# A nanobody against a bacterial MBG domain-containing protein

The surface that the nanobody covered on this bacterial MBG domain-containing protein was built mainly from two short strands and the loop between them. It was largely nonpolar, with a glutamate on one side and a stretch of backbone available for hydrogen bonding. None of the binders was made or assayed, so all structures and binding effects are predictions.

Target sequence: MVPNSSFRTVTPSDTYAIKGGPARALYVGGTGAVAALNENGVAVTFEAVPAGAVLPIATARVNATGTTATNIIAL

Starting nanobody (VHH) sequence: QVQLQESGGGLVQAGGSLRLSCAASGNVSSIRETGWYRQAPGKEREFVASISSRGIKFYADSVKGRFTISRDNAKNTVYLQMNSLKPEDTAVYYCAVLVLVDRRGGRYRFYWGQGTQVTVSS

Folding the sequences together gives this model.
Amino acid sequence: MVPNSSFRTVTPSDTYAIKGGPARALYVGGTGAVAALNENGVAVTFEAVPAGAVLPIATARVNATGTTATNIIAL
Amino acid sequence: QVQLQESGGGLVQAGGSLRLSCAASGNVSSIRETGWYRQAPGKEREFVASISSRGIKFYADSVKGRFTISRDNAKNTVYLQMNSLKPEDTAVYYCAVLVLVDRRGGRYRFYWGQGTQVTVSS
Repeated sequence: MVPNSSFRTVTPSDTYAIKGGPARALYVGGTGAVAALNENGVAVTFEAVPAGAVLPIATARVNATGTTATNIIAL
Repeated sequence: QVQLQESGGGLVQAGGSLRLSCAASGNVSSIRETGWYRQAPGKEREFVASISSRGIKFYADSVKGRFTISRDNAKNTVYLQMNSLKPEDTAVYYCAVLVLVDRRGGRYRFYWGQGTQVTVSS
């Protein structure tokens, strides 16, 4: 279980990992697509992610390429 | 293809309870998360609760302690038990599923039900 105080804003980047370490899941505040690395370091794409959704992906990086969603929070 | 059927909405007095159901059919093995969202008149659709295929649950702060999400795998059905209902819970409730649509390409997509009306009178 992840406490609320550990939530971190994610800036999508094709080169830099999520600050503060990998996310256990992603909250998406603004609707759009999310491209994120799976556990093998391979990008997967979540299309049409609605605002407020929580994506069940553990990820070290959210890519800028392929991500149009906004206000992404590492949980 | 995944098809969703919501049910269980209706009119209830404040303090009452309702249980919503979201029955899935078709390619249900591709579902990775099922959730509930709601939209009140004049407001944006907002997240309520979700349950992942591994059973991990999330709740919006406004419903924690009052709503419980659960899944019956034998029936491919996700339930939202709504207790201690308030007039501000009045909305159309939508079931949504996160589906793996292309395993080789690593693509996931949300699909939506048609919604069920929940009305809480004071």

Numbering runs sequentially along each chain and follows no antibody scheme. In the starting model, the binder's CDR3 paired its backbone with target T45 and E47, while CDR1 touched target P56 and CDR2 touched target V54. Framework residues Y37, F47 and W112 covered the target around P50, G52 and A53. Each mutant was built from and compared with the parent sequence, meaning the best design up to that point.

## CDR3 and the nonpolar patch

F110Y underperformed the parent sequence in silico. Binder F110, in CDR3, had rested against target V49, P50, A53 and L55, but the mutant could not be placed reliably, so its contacts were unknown. Tyrosine adds only a hydroxyl, which may have been costly to bury among nonpolar side chains.

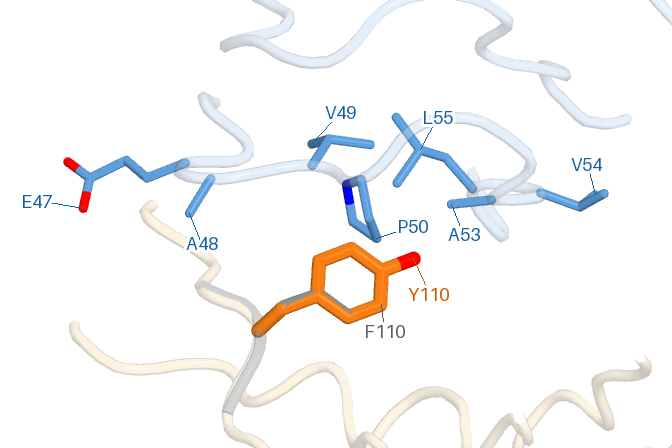
Binder F110Y near target V49, P50, A53 and L55, with the old side chain gray, the new one orange and target residues blue. Each close-up shows one of several predicted models, with close polar atoms joined by dashes; only those that persist from model to model count as bonds in the text.

Pairing that substitution with one in CDR2, as F58Y/F110Y, also gave a mutant that underperformed in silico. Binder F58 had lain against target V54, and neither tyrosine had a dependable position in the new model. Since F110Y was unfavorable alone, the result said little about F58Y.

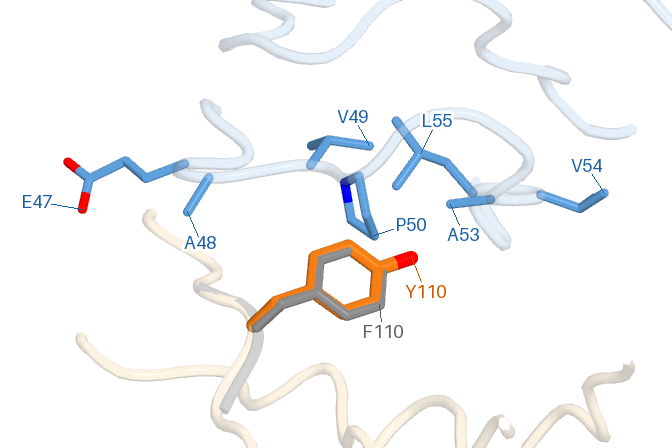
The F110Y substitution of binder mutant F58Y/F110Y, beside target V49, P50, A53 and L55.

The CDR3 mutant R109K/F110N underperformed by a wide margin in silico. In the parent sequence, R109 had leaned on target E47 and formed a salt bridge with it. Lysine kept that charge, whereas asparagine replaced the neighboring ring with a small polar amide. Losing nonpolar contact was a plausible cause, but the binding mode was uncertain and the two effects were not separated.

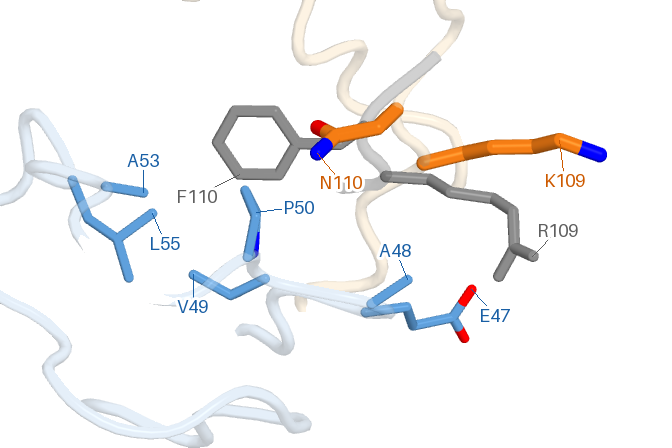
Binder R109K/F110N laid onto the parent's pose, with target E47, V49, P50, A53 and L55.

With R107L, the nanobody underperformed its parent in silico. Binder R107 had made its own salt bridge from CDR3 to target E47, which an uncharged leucine cannot do. No trustworthy complex emerged, but the result suggested that this charge pairing mattered even with R109 still present.

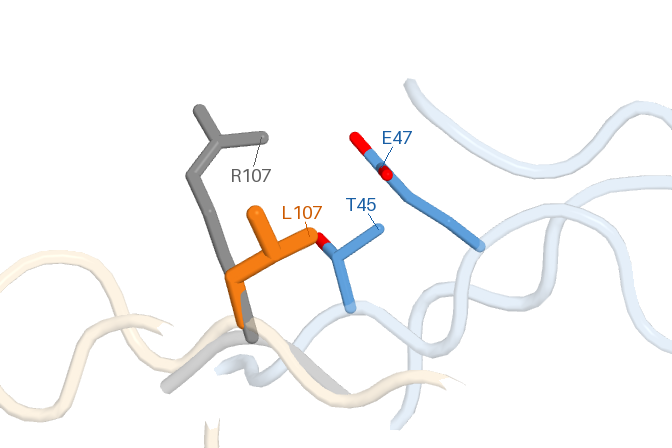
Binder R107L next to target T45 and E47.

L98I greatly underperformed in silico. Binder L98, near the start of CDR3, had contacted target F46 and P56, and the mutant's placement was unresolved. Isoleucine matches leucine in size and is similarly hydrophobic, but it branches at the β-carbon, next to the backbone. That difference may have spoiled the fit or changed the shape of CDR3.

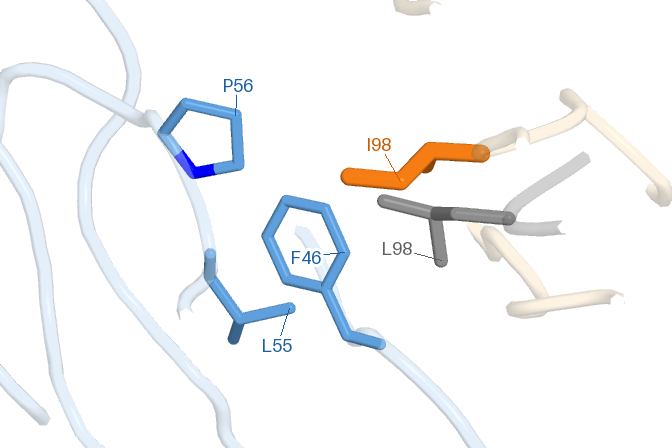
Binder L98I among target F46, L55 and P56.

The F110M mutant underperformed the parent sequence heavily in silico. The modelling left open whether methionine reached the ring's former partners, target V49, P50, A53 and L55. A flexible nonpolar chain was probably a poor replacement for a flat, rigid face.

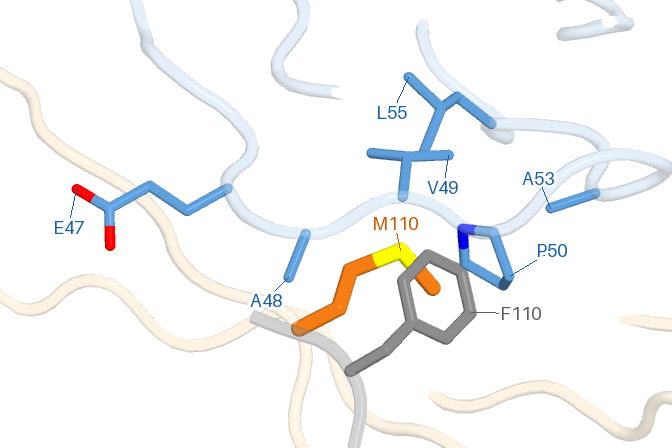
Binder F110M with target V49, P50, A53 and L55.

## CDR3 backbone pairing and neighboring side chains

For E33D/R107W, the outcome was a large underperformance in silico. Binder E33 in CDR1 had touched target P56, and R107 had paired with target E47. Aspartate shortened the first side chain while keeping its charge, and tryptophan made the second bulky and neutral. With no reliable pose, this mutant alone could not show which substitution was responsible.

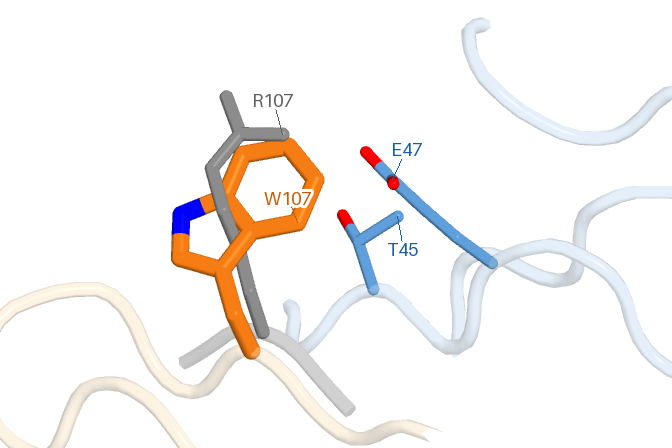
The R107W substitution of binder mutant E33D/R107W, near target T45 and E47.

F110V underperformed sharply in silico. Valine is far smaller than phenylalanine and presumably could not span the patch from target V49 and P50 across to L55. This remained an inference, because the predicted complex was too uncertain to inspect.

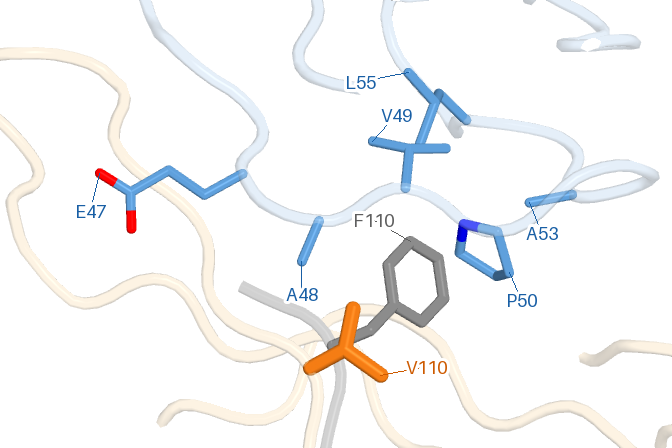
Binder F110V superimposed on the parent's pose, beside target V49, P50, A53 and L55.

Combining F58Y in CDR2 with G106D in CDR3 gave F58Y/G106D, which underperformed in silico. The parent's F58 had contacted target V54, and its G106 had formed a main-chain hydrogen bond with target T45. The new contacts could not be assigned. Aspartate may have restricted the backbone or brought a repelling charge near target E47, although neither substitution was tried alone.

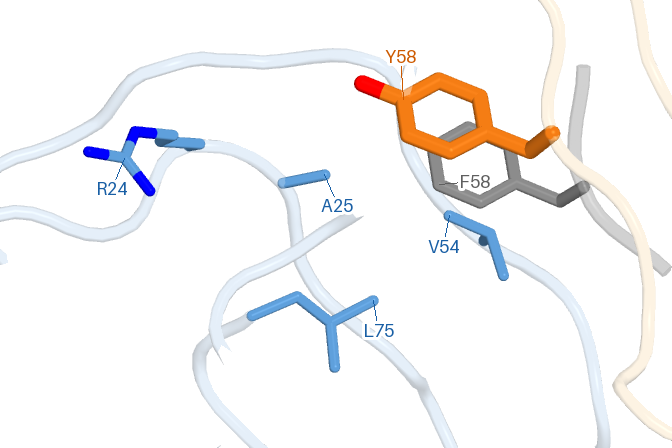
The F58Y substitution of binder mutant F58Y/G106D, with target R24, A25, V54 and L75.

Y108F/F110G strongly underperformed the parent sequence in silico. Binder Y108 had lain over target V44 and F46 while its backbone hydrogen-bonded to that of T45 and E47. Phenylalanine could in principle preserve those interactions, but glycine at binder position 110 left no side chain at all. The missing ring seemed the likelier cause, though the mutant had no convincing pose and the pair was not tested separately.

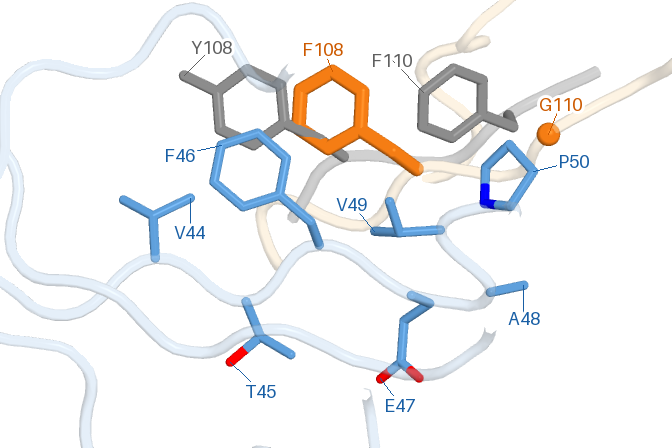
Binder Y108F/F110G along the target segment from V44 to P50.

On its own, R107W underperformed by a large margin in silico. Like leucine, tryptophan could not keep the salt bridge to target E47, and its bulk may have added a further penalty, although where it sat was unclear. This substitution was therefore enough for a large loss, and the earlier E33D/R107W result could not be held against aspartate.

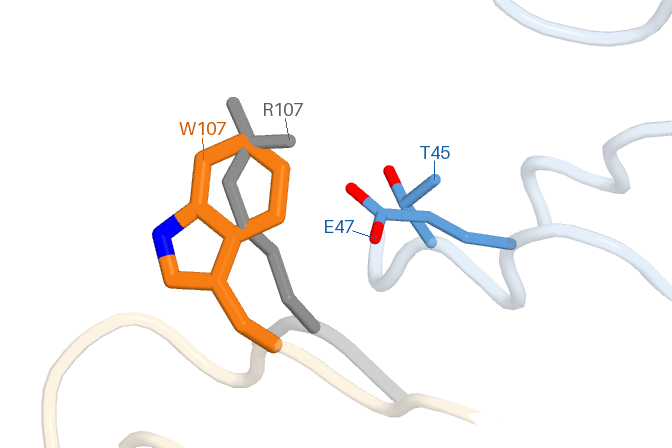
Binder R107W overlaid on the parent's pose, next to target T45 and E47.

The nanobody carrying F110I greatly underperformed in silico. It had no well-defined position against the target's nonpolar patch around V49 and L55. Isoleucine, valine and methionine had each cost more than tyrosine, which suggested that this patch favored a broad aromatic ring, preferably one without a polar group.

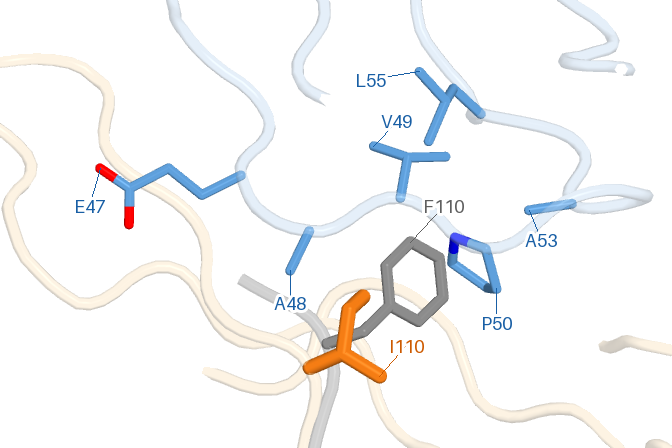
Binder F110I placed on the parent's pose, near target V49, P50, A53 and L55.

## The target surface around V54 and P56

E33Q outperformed the parent sequence by a wide margin in silico. The original CDR1 glutamate had rested on target P56, and glutamine kept that contact while adding a hydrogen bond to the backbone of target V54. The two side chains are nearly the same shape, but an amide can donate a hydrogen bond and a charged carboxylate cannot. Removing a charge from largely nonpolar surroundings may also have helped. The E33Q mutant became the parent sequence.

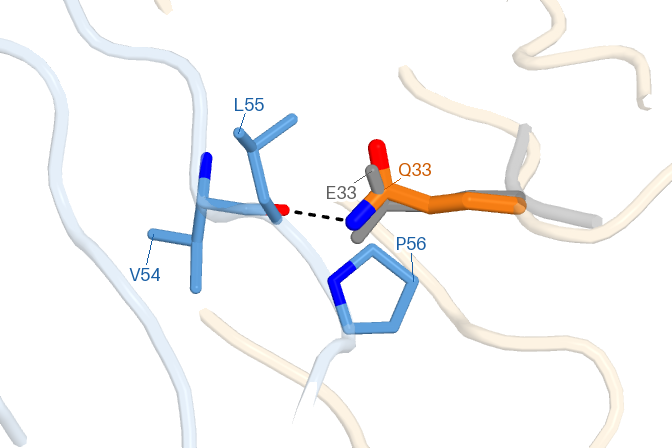
Binder E33Q beside target V54, L55 and P56.

Built on that parent, R32I/F58Y outperformed it in silico. Binder R32 in CDR1 had only grazed target P56, whereas isoleucine settled against it, a natural match for the nonpolar proline ring. In CDR2, Y58 contacted target V54 and L75, as F58 had in the E33Q parent. Elsewhere, binder Y37 lost touch with target A53. The contacts pointed toward I32 as the source of the gain, but no mutant isolated it. Both substitutions were carried forward with E33Q.

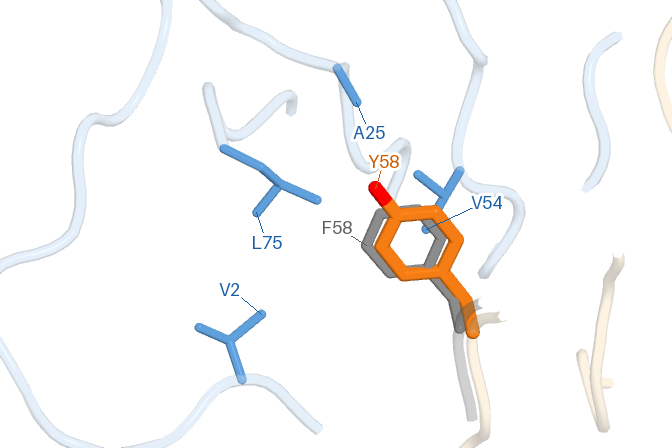
The F58Y substitution of binder mutant R32I/F58Y, with target V2, A25, V54 and L75.

Y58A heavily underperformed the new parent sequence in silico. The tyrosine had covered target V54 and L75, while alanine made no consistent contact with the target. Binder I32 also lost its packing against target P56, as did framework D61 against target M1. Binder Y37 and F110 gained contact with target A53, which evidently did not compensate. The ring may have helped to set the angle of the whole nanobody as well as covering its own patch.

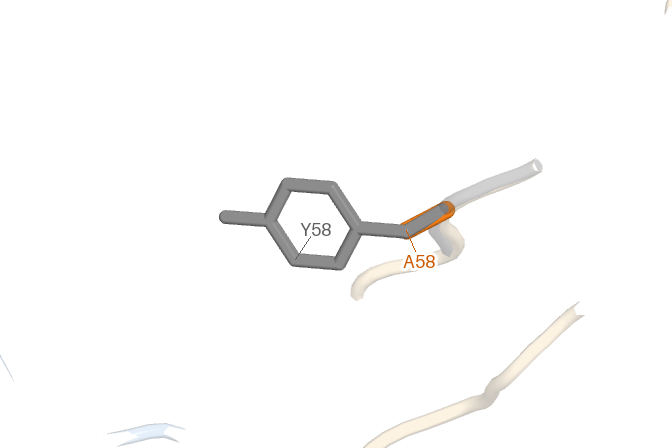
Binder Y58A with the parent laid onto the mutant's pose, where no target residue is near enough to be drawn.

With L98T in CDR3, the design underperformed severely in silico. Leucine had reached both F46 and P56 on the target, but the shorter, more polar threonine reached only F46. The interface also shifted: binder I32, Y37 and F47 picked up target F46, A53 and V54, respectively, while binder D61 no longer rested on target M1. Threonine and isoleucine are both β-branched, so their results together suggested that the site depended on the shape of leucine. The substitution was not kept.

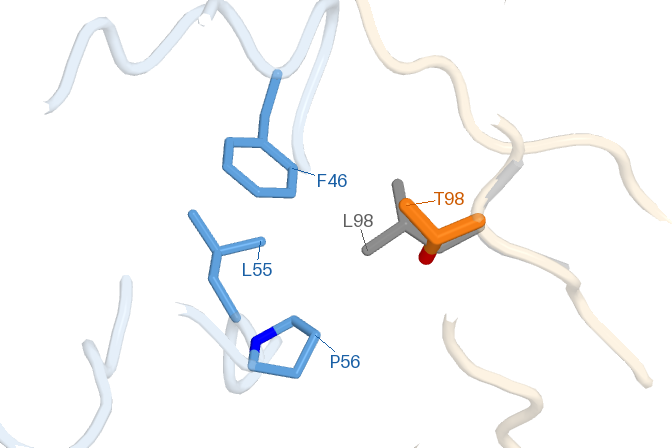
Binder L98T among target F46, L55 and P56.

## The interface as a whole

The best design was R32I/E33Q/F58Y, which far outperformed the starting nanobody in silico and had a confidently predicted interface.

Final sequence: QVQLQESGGGLVQAGGSLRLSCAASGNVSSIIQTGWYRQAPGKEREFVASISSRGIKYYADSVKGRFTISRDNAKNTVYLQMNSLKPEDTAVYYCAVLVLVDRRGGRYRFYWGQGTQVTVSS

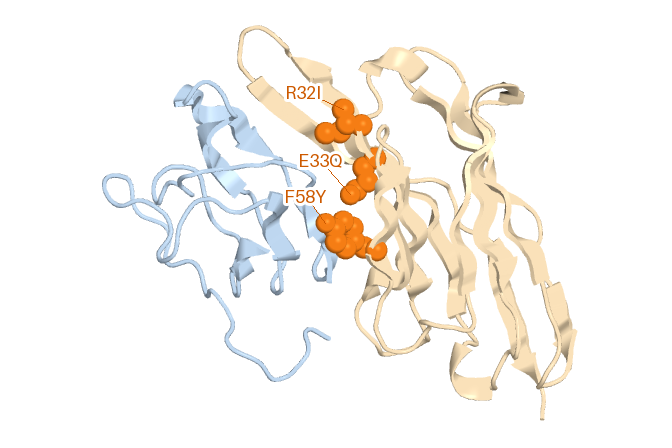
The whole final complex, with the target pale blue, the binder pale orange and the R32I, E33Q and F58Y side chains as orange spheres.

The predictions favored a binder whose CDR3 paired with the target's backbone through G106 and Y108 and covered the adjacent nonpolar surface with closely fitting side chains. That meant leucine at binder position 98, against target F46 and P56, and phenylalanine at 110, against target V49, P50 and L55. Arginine was preferred at binder position 107, where it joined R109 in pairing with target E47.

Outside CDR3, the clearest preference was for glutamine at binder position 33, a neutral side chain that could hydrogen-bond to the backbone of target V54. An aromatic ring at binder position 58 suited target V54 and L75, though tyrosine was never shown to beat phenylalanine. Isoleucine at 32 fitted against target P56, with support only from a double mutant. Framework residues Y37, F47, D61 and W112 also made contacts but were never varied.

The predictions argued against β-branched residues at binder position 98, bulky uncharged residues at 107, removal of the ring at 58, and either an added hydroxyl or a nonaromatic side chain at 110. On this mostly nonpolar surface, hydrophobicity alone was not enough, and predicted binding was best when side-chain shape, charge and hydrogen bonding each matched the local patch.